Mutational analysis of a minibinder designed against TusD

The target is TusD, a subunit of a sulfurtransferase complex from Gammaproteobacteria; the sequence used may represent just one domain. Its site comprises two β-strand segments, with nearby helices and loops, and presents both exposed backbone and hydrophobic side chains.

Target sequence: DADHGVQAVALDQLAPGGGQVELRLFFYQDGVHSASANVVSGQDEFDLPAAWRELVERNGLDAVVCIAAALRRGVLNAEEAERYGRPGANLGAPWELSGLGQLHEAAQSADRLVCFGGDR

Starting binder, 84 residues: QARPSQYSFSASEAYVVDPDPDPDPALSLLSSIMKLAFLLVKELLKSGKPGNIFIVISDSDPDPSPEDFDKDKKNLKKFLKEFA

Predicted starting complex, target first:
Amino acid sequence: DADHGVQAVALDQLAPGGGQVELRLFFYQDGVHSASANVVSGQDEFDLPAAWRELVERNGLDAVVCIAAALRRGVLNAEEAERYGRPGANLGAPWELSGLGQLHEAAQSADRLVCFGGDR
Amino acid sequence: QARPSQYSFSASEAYVVDPDPDPDPALSLLSSIMKLAFLLVKELLKSGKPGNIFIVISDSDPDPSPEDFDKDKKNLKKFLKEFA
Repeated sequence: DADHGVQAVALDQLAPGGGQVELRLFFYQDGVHSASANVVSGQDEFDLPAAWRELVERNGLDAVVCIAAALRRGVLNAEEAERYGRPGANLGAPWELSGLGQLHEAAQSADRLVCFGGDR
Repeated sequence: QARPSQYSFSASEAYVVDPDPDPDPALSLLSSIMKLAFLLVKELLKSGKPGNIFIVISDSDPDPSPEDFDKDKKNLKKFLKEFA
């Protein structure tokens, strides 16, 4: 197995101040575009990708983007862009790429699971 | 051990919205669901209630209905009420 279990343990230890909610976000399929720095919002519309980034950064949230779904959709961090010889990365901090194995483990350990758009 | 509570939201919210001129209706649908997810996360952070919450943000249902939209609103409100 990959070393994805190490990331889950470290993320559990990042919850600040005792008793606060621990939120773990997993962006899958077309949801991965929410993390792309290359999504252009209109001048007068709410810039949702920027809002997500600020929320995650400000609150130190555990925010993971599915690596398989991201790569298939052209969403790449610097490491993956170099690995696959692509001209540039469009994913950076605070977003982390990880696989479905970590989704499986996190879903089993959570008190509550909330799914948007994935009812199949 | 009890299963975690599960809430699922569909793309029906975006289905009933008149889109502005844009090049990709599918991206517009995803933006609406992503906005709901964003609002939920903001409310959870404000509440401060303890607990581990895992949120999956994925594709919309390929064939949503208006009834699914109303159900998603009710489920979101129910979830937030339980958390408050």

All structures and outcomes described here reflect how a predictive model sees the interface, and none comes from an experiment.

In the starting design, the binder's second strand (G51 to I57) hydrogen-bonds to both target segments, E22 to Y28 and R112 to F116. Its first strand also pairs with the latter segment, and its second helix lies against target L23, W52, L55 and F116. Each variant is made from and compared with the template, the best design so far.

Variant 1 carries S58A and is expected to bind about as well as the starting design. In the loop after the binder's second strand, alanine keeps serine's backbone hydrogen bond to target F116 and its contact with Y28, and also reaches Q29. The hydroxyl appears dispensable here, but the mutation is not kept.

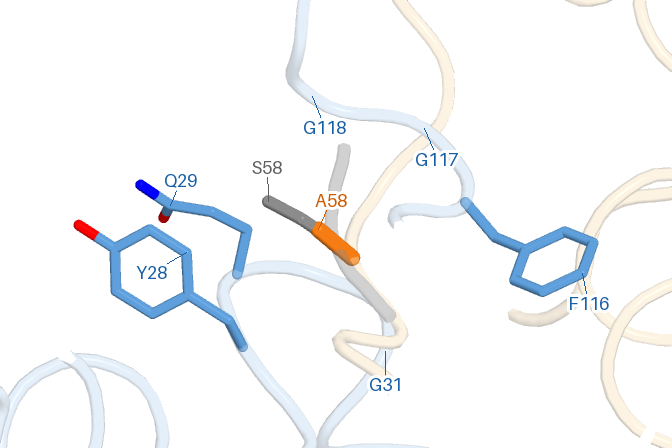
S58A near target Y28, Q29 and F116, with the old side chain in gray, the new one in orange and target residues in blue. The close-ups each come from a single predicted structure, whose polar contacts are dashed; a bond that most other predictions lack is treated as absent in the text.

Variant 2 combines Y15R and F54L, and is expected to be a stronger binder. Position 15, in the first helix, has no consistent contact with the target as either residue. Position 54, in the second strand, sits among target R24, L103, A106, A107 and L113; leucine retains these contacts and the backbone pairing, while giving up F26. A smaller, more flexible hydrophobic group may fit this pocket more comfortably, although neither mutation is tested alone. Both enter the template.

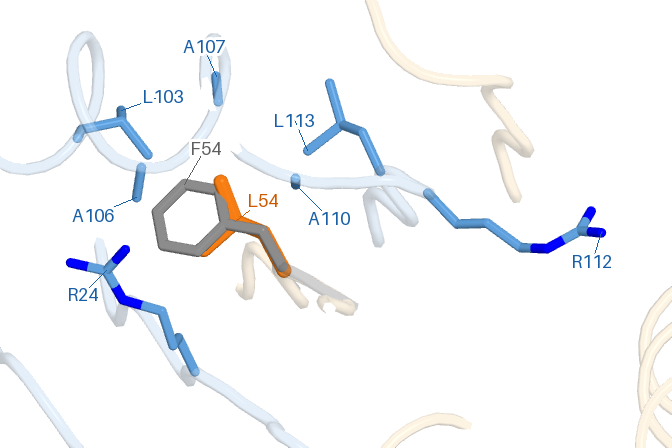
F54L with target R24, L103, A106, A107 and L113.

With S5K, variant 3 shows no appreciable change in predicted binding. This first-strand position bonds through its backbone to target D111 and L113, which lysine does just as serine did. The template stays as it is.

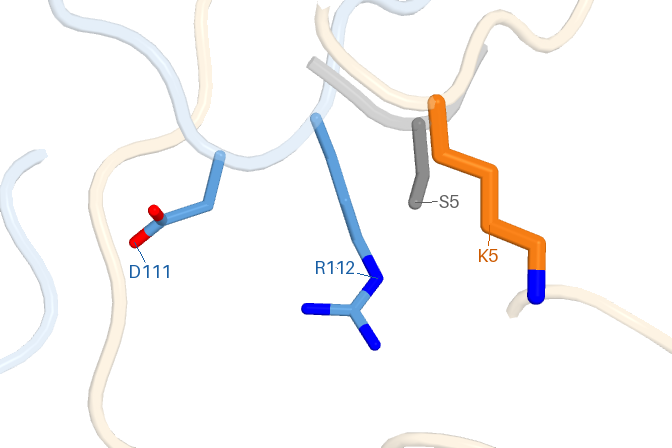
S5K beside target D111 and R112.

Variant 4 pairs Y7M with I55V, and its expected strength also matches the template's. Methionine preserves the first strand's backbone bonds to target L113 and C115 but loses tyrosine's contact with V114. In the second strand, valine no longer reaches target L23, yet still meets L25 and F116 and bonds to R24 and F26. Intact strand pairing may explain why these losses are tolerated. Neither mutation is retained.

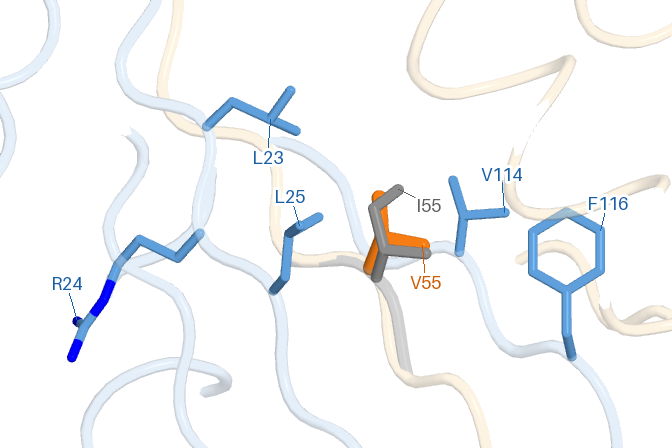
I55V among target L23, L25, V114 and F116.

N52R, in variant 5, gives what is expected to be a stronger binder. The original asparagine, in the second strand, contacts target E22 and A110 and makes backbone bonds to D111 and R112. Arginine gives up A110 but keeps the rest, adding a salt bridge to D111 and a hydrogen bond to the backbone of S109. A long, positive side chain plausibly suits this acidic edge of the site. Elsewhere, binder M34 gains contacts with target S34 and W52. The mutation is carried forward.

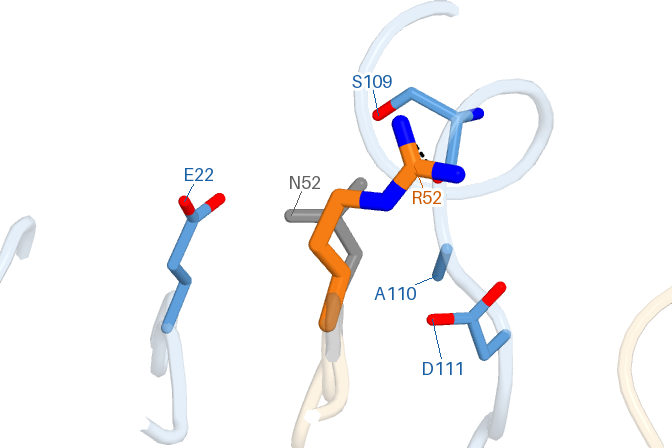
N52R with target E22, S109, A110 and D111.

Variant 6 introduces A2M and Q6R, leaving the expected binding essentially unchanged. Position 2, in the binder's N-terminal loop, has no lasting contact before or after. Q6, in the first strand, touches target L113, whereas arginine finds no stable partner. That contact seems to matter little, and the template is unaltered.

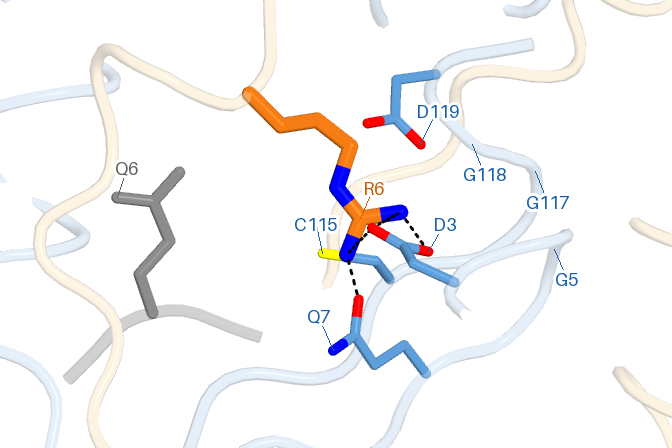
Q6R, with the old binder overlaid on the new pose, near target D3, Q7, C115 and D119.

Variant 7 contains G51L and S60P, and a stronger binder is expected. At the start of the second strand, leucine keeps glycine's backbone bond to target E22 and adds a side-chain contact with D111. Loop position 60 only grazes target D30 as serine, and D30 and G117 as proline, but neighboring binder D59 now contacts Q29 and D30 and hydrogen-bonds to the D30 backbone. Leucine may supply extra packing and proline may stiffen the loop, though their contributions cannot be separated. Both join the template.

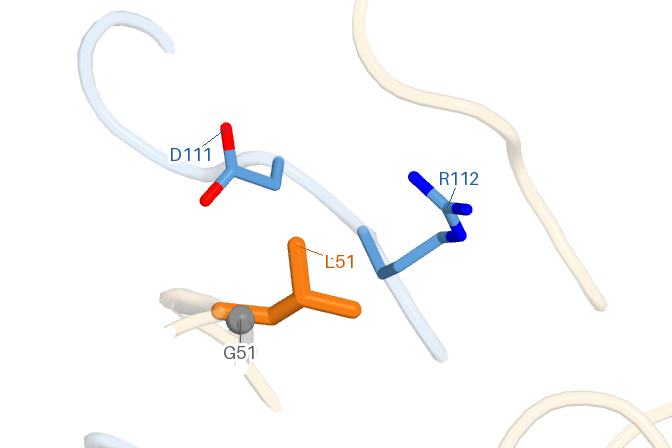
G51L next to target D111 and R112.

For variant 8, S5K and V56I together are expected to be neutral for binding. Lysine adds a contact with target R112. Isoleucine retains the second strand's backbone bonds to target V114 and F116 and extends toward L103, L113 and C115, while binder K35 and L40 lose contact with target L48 and V114, respectively. Position 56 seems to have room for a slightly larger hydrophobic group, but the pair is not adopted.

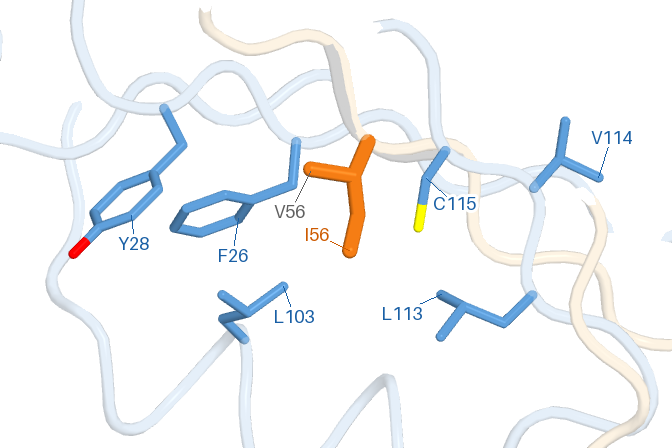
V56I with target F26, L103, L113 and C115.

Variant 9, with L44A and I53T, is expected to be a much weaker binder. Both helix position 44 and strand position 53 still touch target L23, and threonine keeps isoleucine's backbone bonds and its contact with R112. However, binder K49 and L51 lose their backbone bonds to target V21 and E22. Making one side chain smaller and the other more polar probably thins the hydrophobic cover over L23 and lets this end of the strand fray. Either mutation could be responsible, and both are discarded.

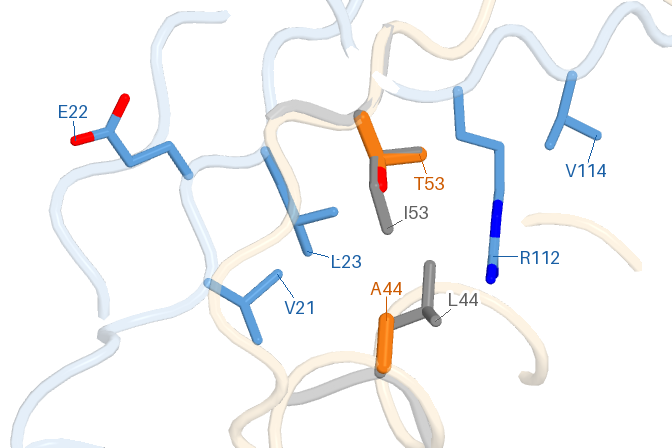
I53T and L44A around target V21, E22, L23 and R112.

D20S and I57Y make up variant 10, for which far weaker binding is expected. Serine removes a loop charge lying close to the similarly charged target E45, which should not in itself be harmful. At the end of the second strand, tyrosine keeps the backbone bonds to target F26 and Y28 and the contact with F27, but trades F116 for G31. Binder M34 also loses target F27 and W52. The bulky ring may crowd this aromatic cluster, although the variant does not isolate its effect. The template is kept.

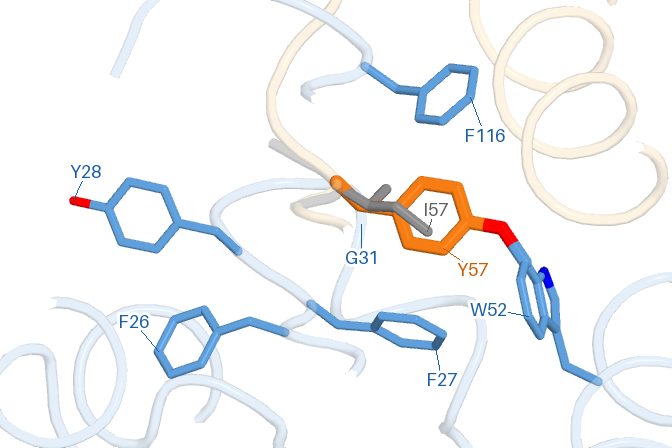
I57Y among target F27, G31, W52 and F116.

Variant 11 has K49A and D59S, and is expected to be neither a stronger nor a weaker binder. Both loop positions keep their backbone bonds, 49 to target V21 and 59 to G118. Serine loses contact with target Q29, but still bonds to the D30 backbone and removes the like-charge pairing with that residue. These effects may cancel, and neither mutation is taken up.

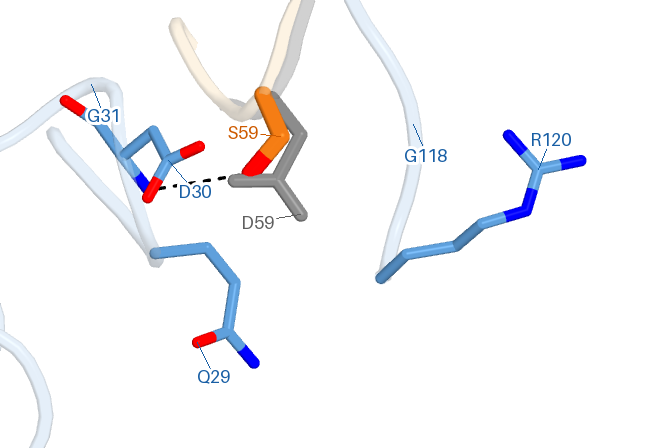
D59S near target Q29, D30 and G118.

Combining I55V and S58A in variant 12 yields an expected weaker binder. Valine has the same target partners that isoleucine has in this template, including L25 and F116, while alanine keeps the backbone bond to F116 and adds a contact with Y28. The contacts do not explain the decline, and both mutations appeared earlier in neutral variants. The combination is dropped.

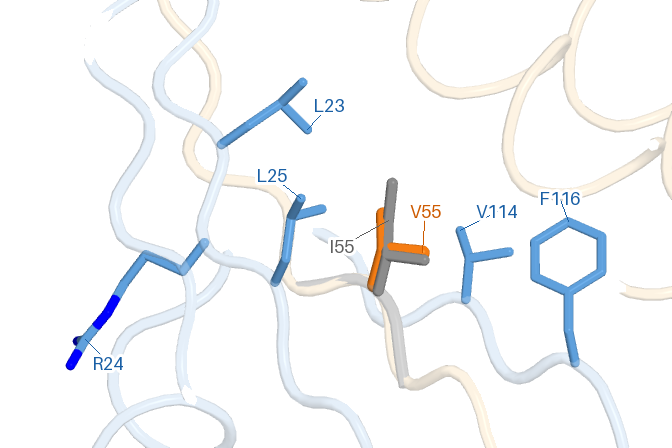
I55V with target L23, L25 and F116.

Variant 13 applies S5K alone to the current template, with no clear shift in expected strength. Lysine keeps the backbone bond to target L113, adds one to D111 and touches R112, while binder L40 loses target V114. The added contacts are evidently insufficient, and the template stands.

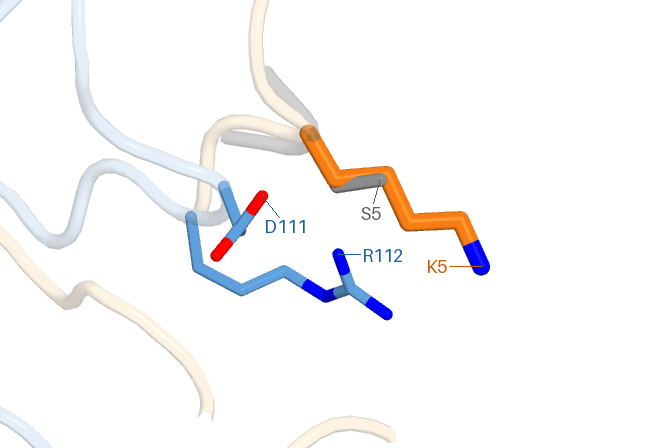
S5K alongside target D111 and R112.

Variant 14 brings together S5K and I55V and is expected to be a stronger binder. Lysine makes the same contacts as in variant 13, and valine preserves isoleucine's backbone pairing and its contacts with target L25 and F116. Binder Y7, L45 and L51 gain target V114, L61 and R112, respectively, although K35, L40 and L44 lose contacts. Because S5K alone is neutral, valine appears to contribute, perhaps by letting the strands settle differently. Variants 4 and 12 suggest that any such benefit depends on the accompanying mutations. Both are carried forward.

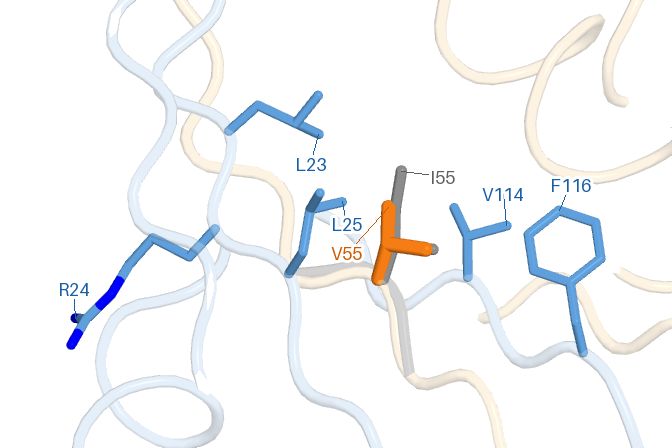
I55V in the vicinity of target L23, L25, V114 and F116.

Variant 15 carries L40A and is expected to be a weaker binder. This second-helix position still touches target F116, but alanine offers the ring much less hydrophobic surface than leucine. Along the same helix, binder M34 loses its contacts with target F27 and S34 and its hydrogen bond to W52, while V41 and L44 gain L25 and L23. The helix may shift when this support is removed, and leucine is retained.

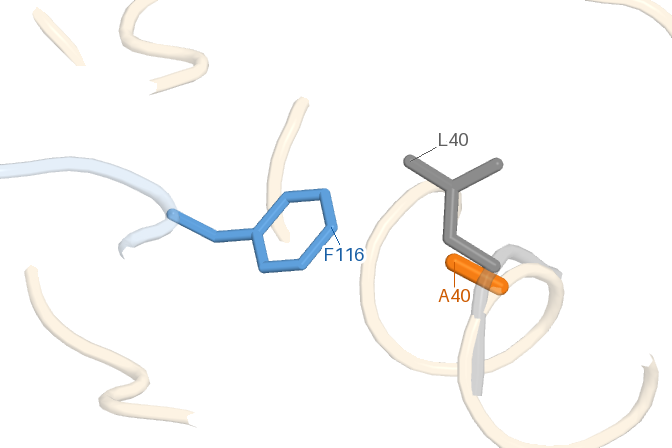
L40A against target F116.

With Y7R and V56E, variant 16 is expected to be a much weaker binder. Tyrosine makes backbone bonds to target L113 and C115 and touches V114; arginine holds none of these, and binder P4 and K5 also lose interactions with target D111. Glutamate keeps the backbone bonds at position 56 and touches target C115, but places a charge in the largely hydrophobic area that accommodated isoleucine. Loosening of the first strand and burial of charge are both plausible causes. Neither mutation is kept.

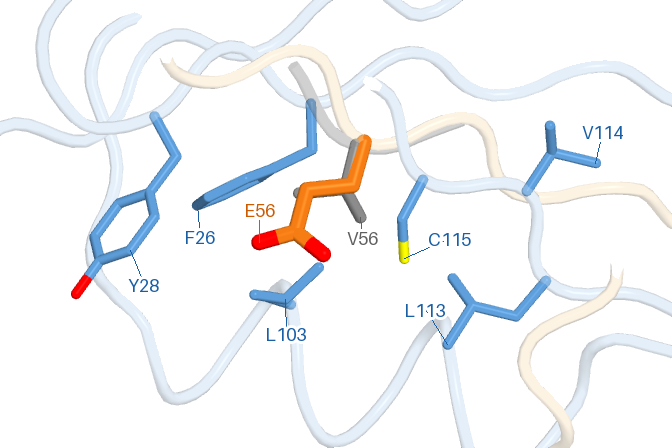
V56E among target F26, L103, L113 and C115.

The best design overall is variant 14, which carries S5K, Y15R, G51L, N52R, F54L, I55V and S60P. Its interface is predicted with confidence, and it is expected to be a much stronger binder than the starting design.

Final sequence: QARPKQYSFSASEARVVDPDPDPDPALSLLSSIMKLAFLLVKELLKSGKPLRILVVISDPDPDPSPEDFDKDKKNLKKFLKEFA

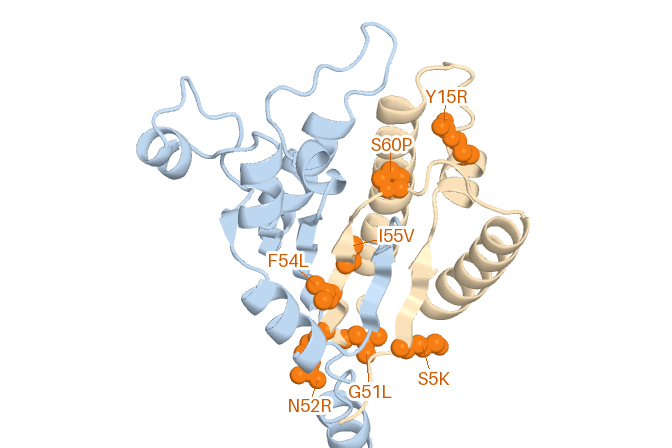
The final complex, with the target in pale blue, the binder in pale orange and side chains that differ from the start as orange spheres.

The predictions favor a binder whose strand 51 to 57 pairs with both target segments, supported by backbone bonds from positions 5, 7 and 9. Along the main strand they favor moderately sized hydrophobic side chains: isoleucine at 53 and 57, leucine at 54, valine or isoleucine at 56, and the same at 55, depending on context. Arginine at 52, facing target D111, is the best-supported single gain, while leucine at 51 and proline at 60 are favored as a pair. The second helix is best left with substantial nonpolar residues, notably L40 against target F116, with M34, F38, V41 and L45 covering the patch around target W52 and L55. Positions 2, 6, 49 and 59 appear more permissive. The predictions disfavor alanine at 40 and, on the evidence of paired mutations, smaller or polar residues at 44 and 53, a bulky ring at 57, and charged residues at 7 and 56.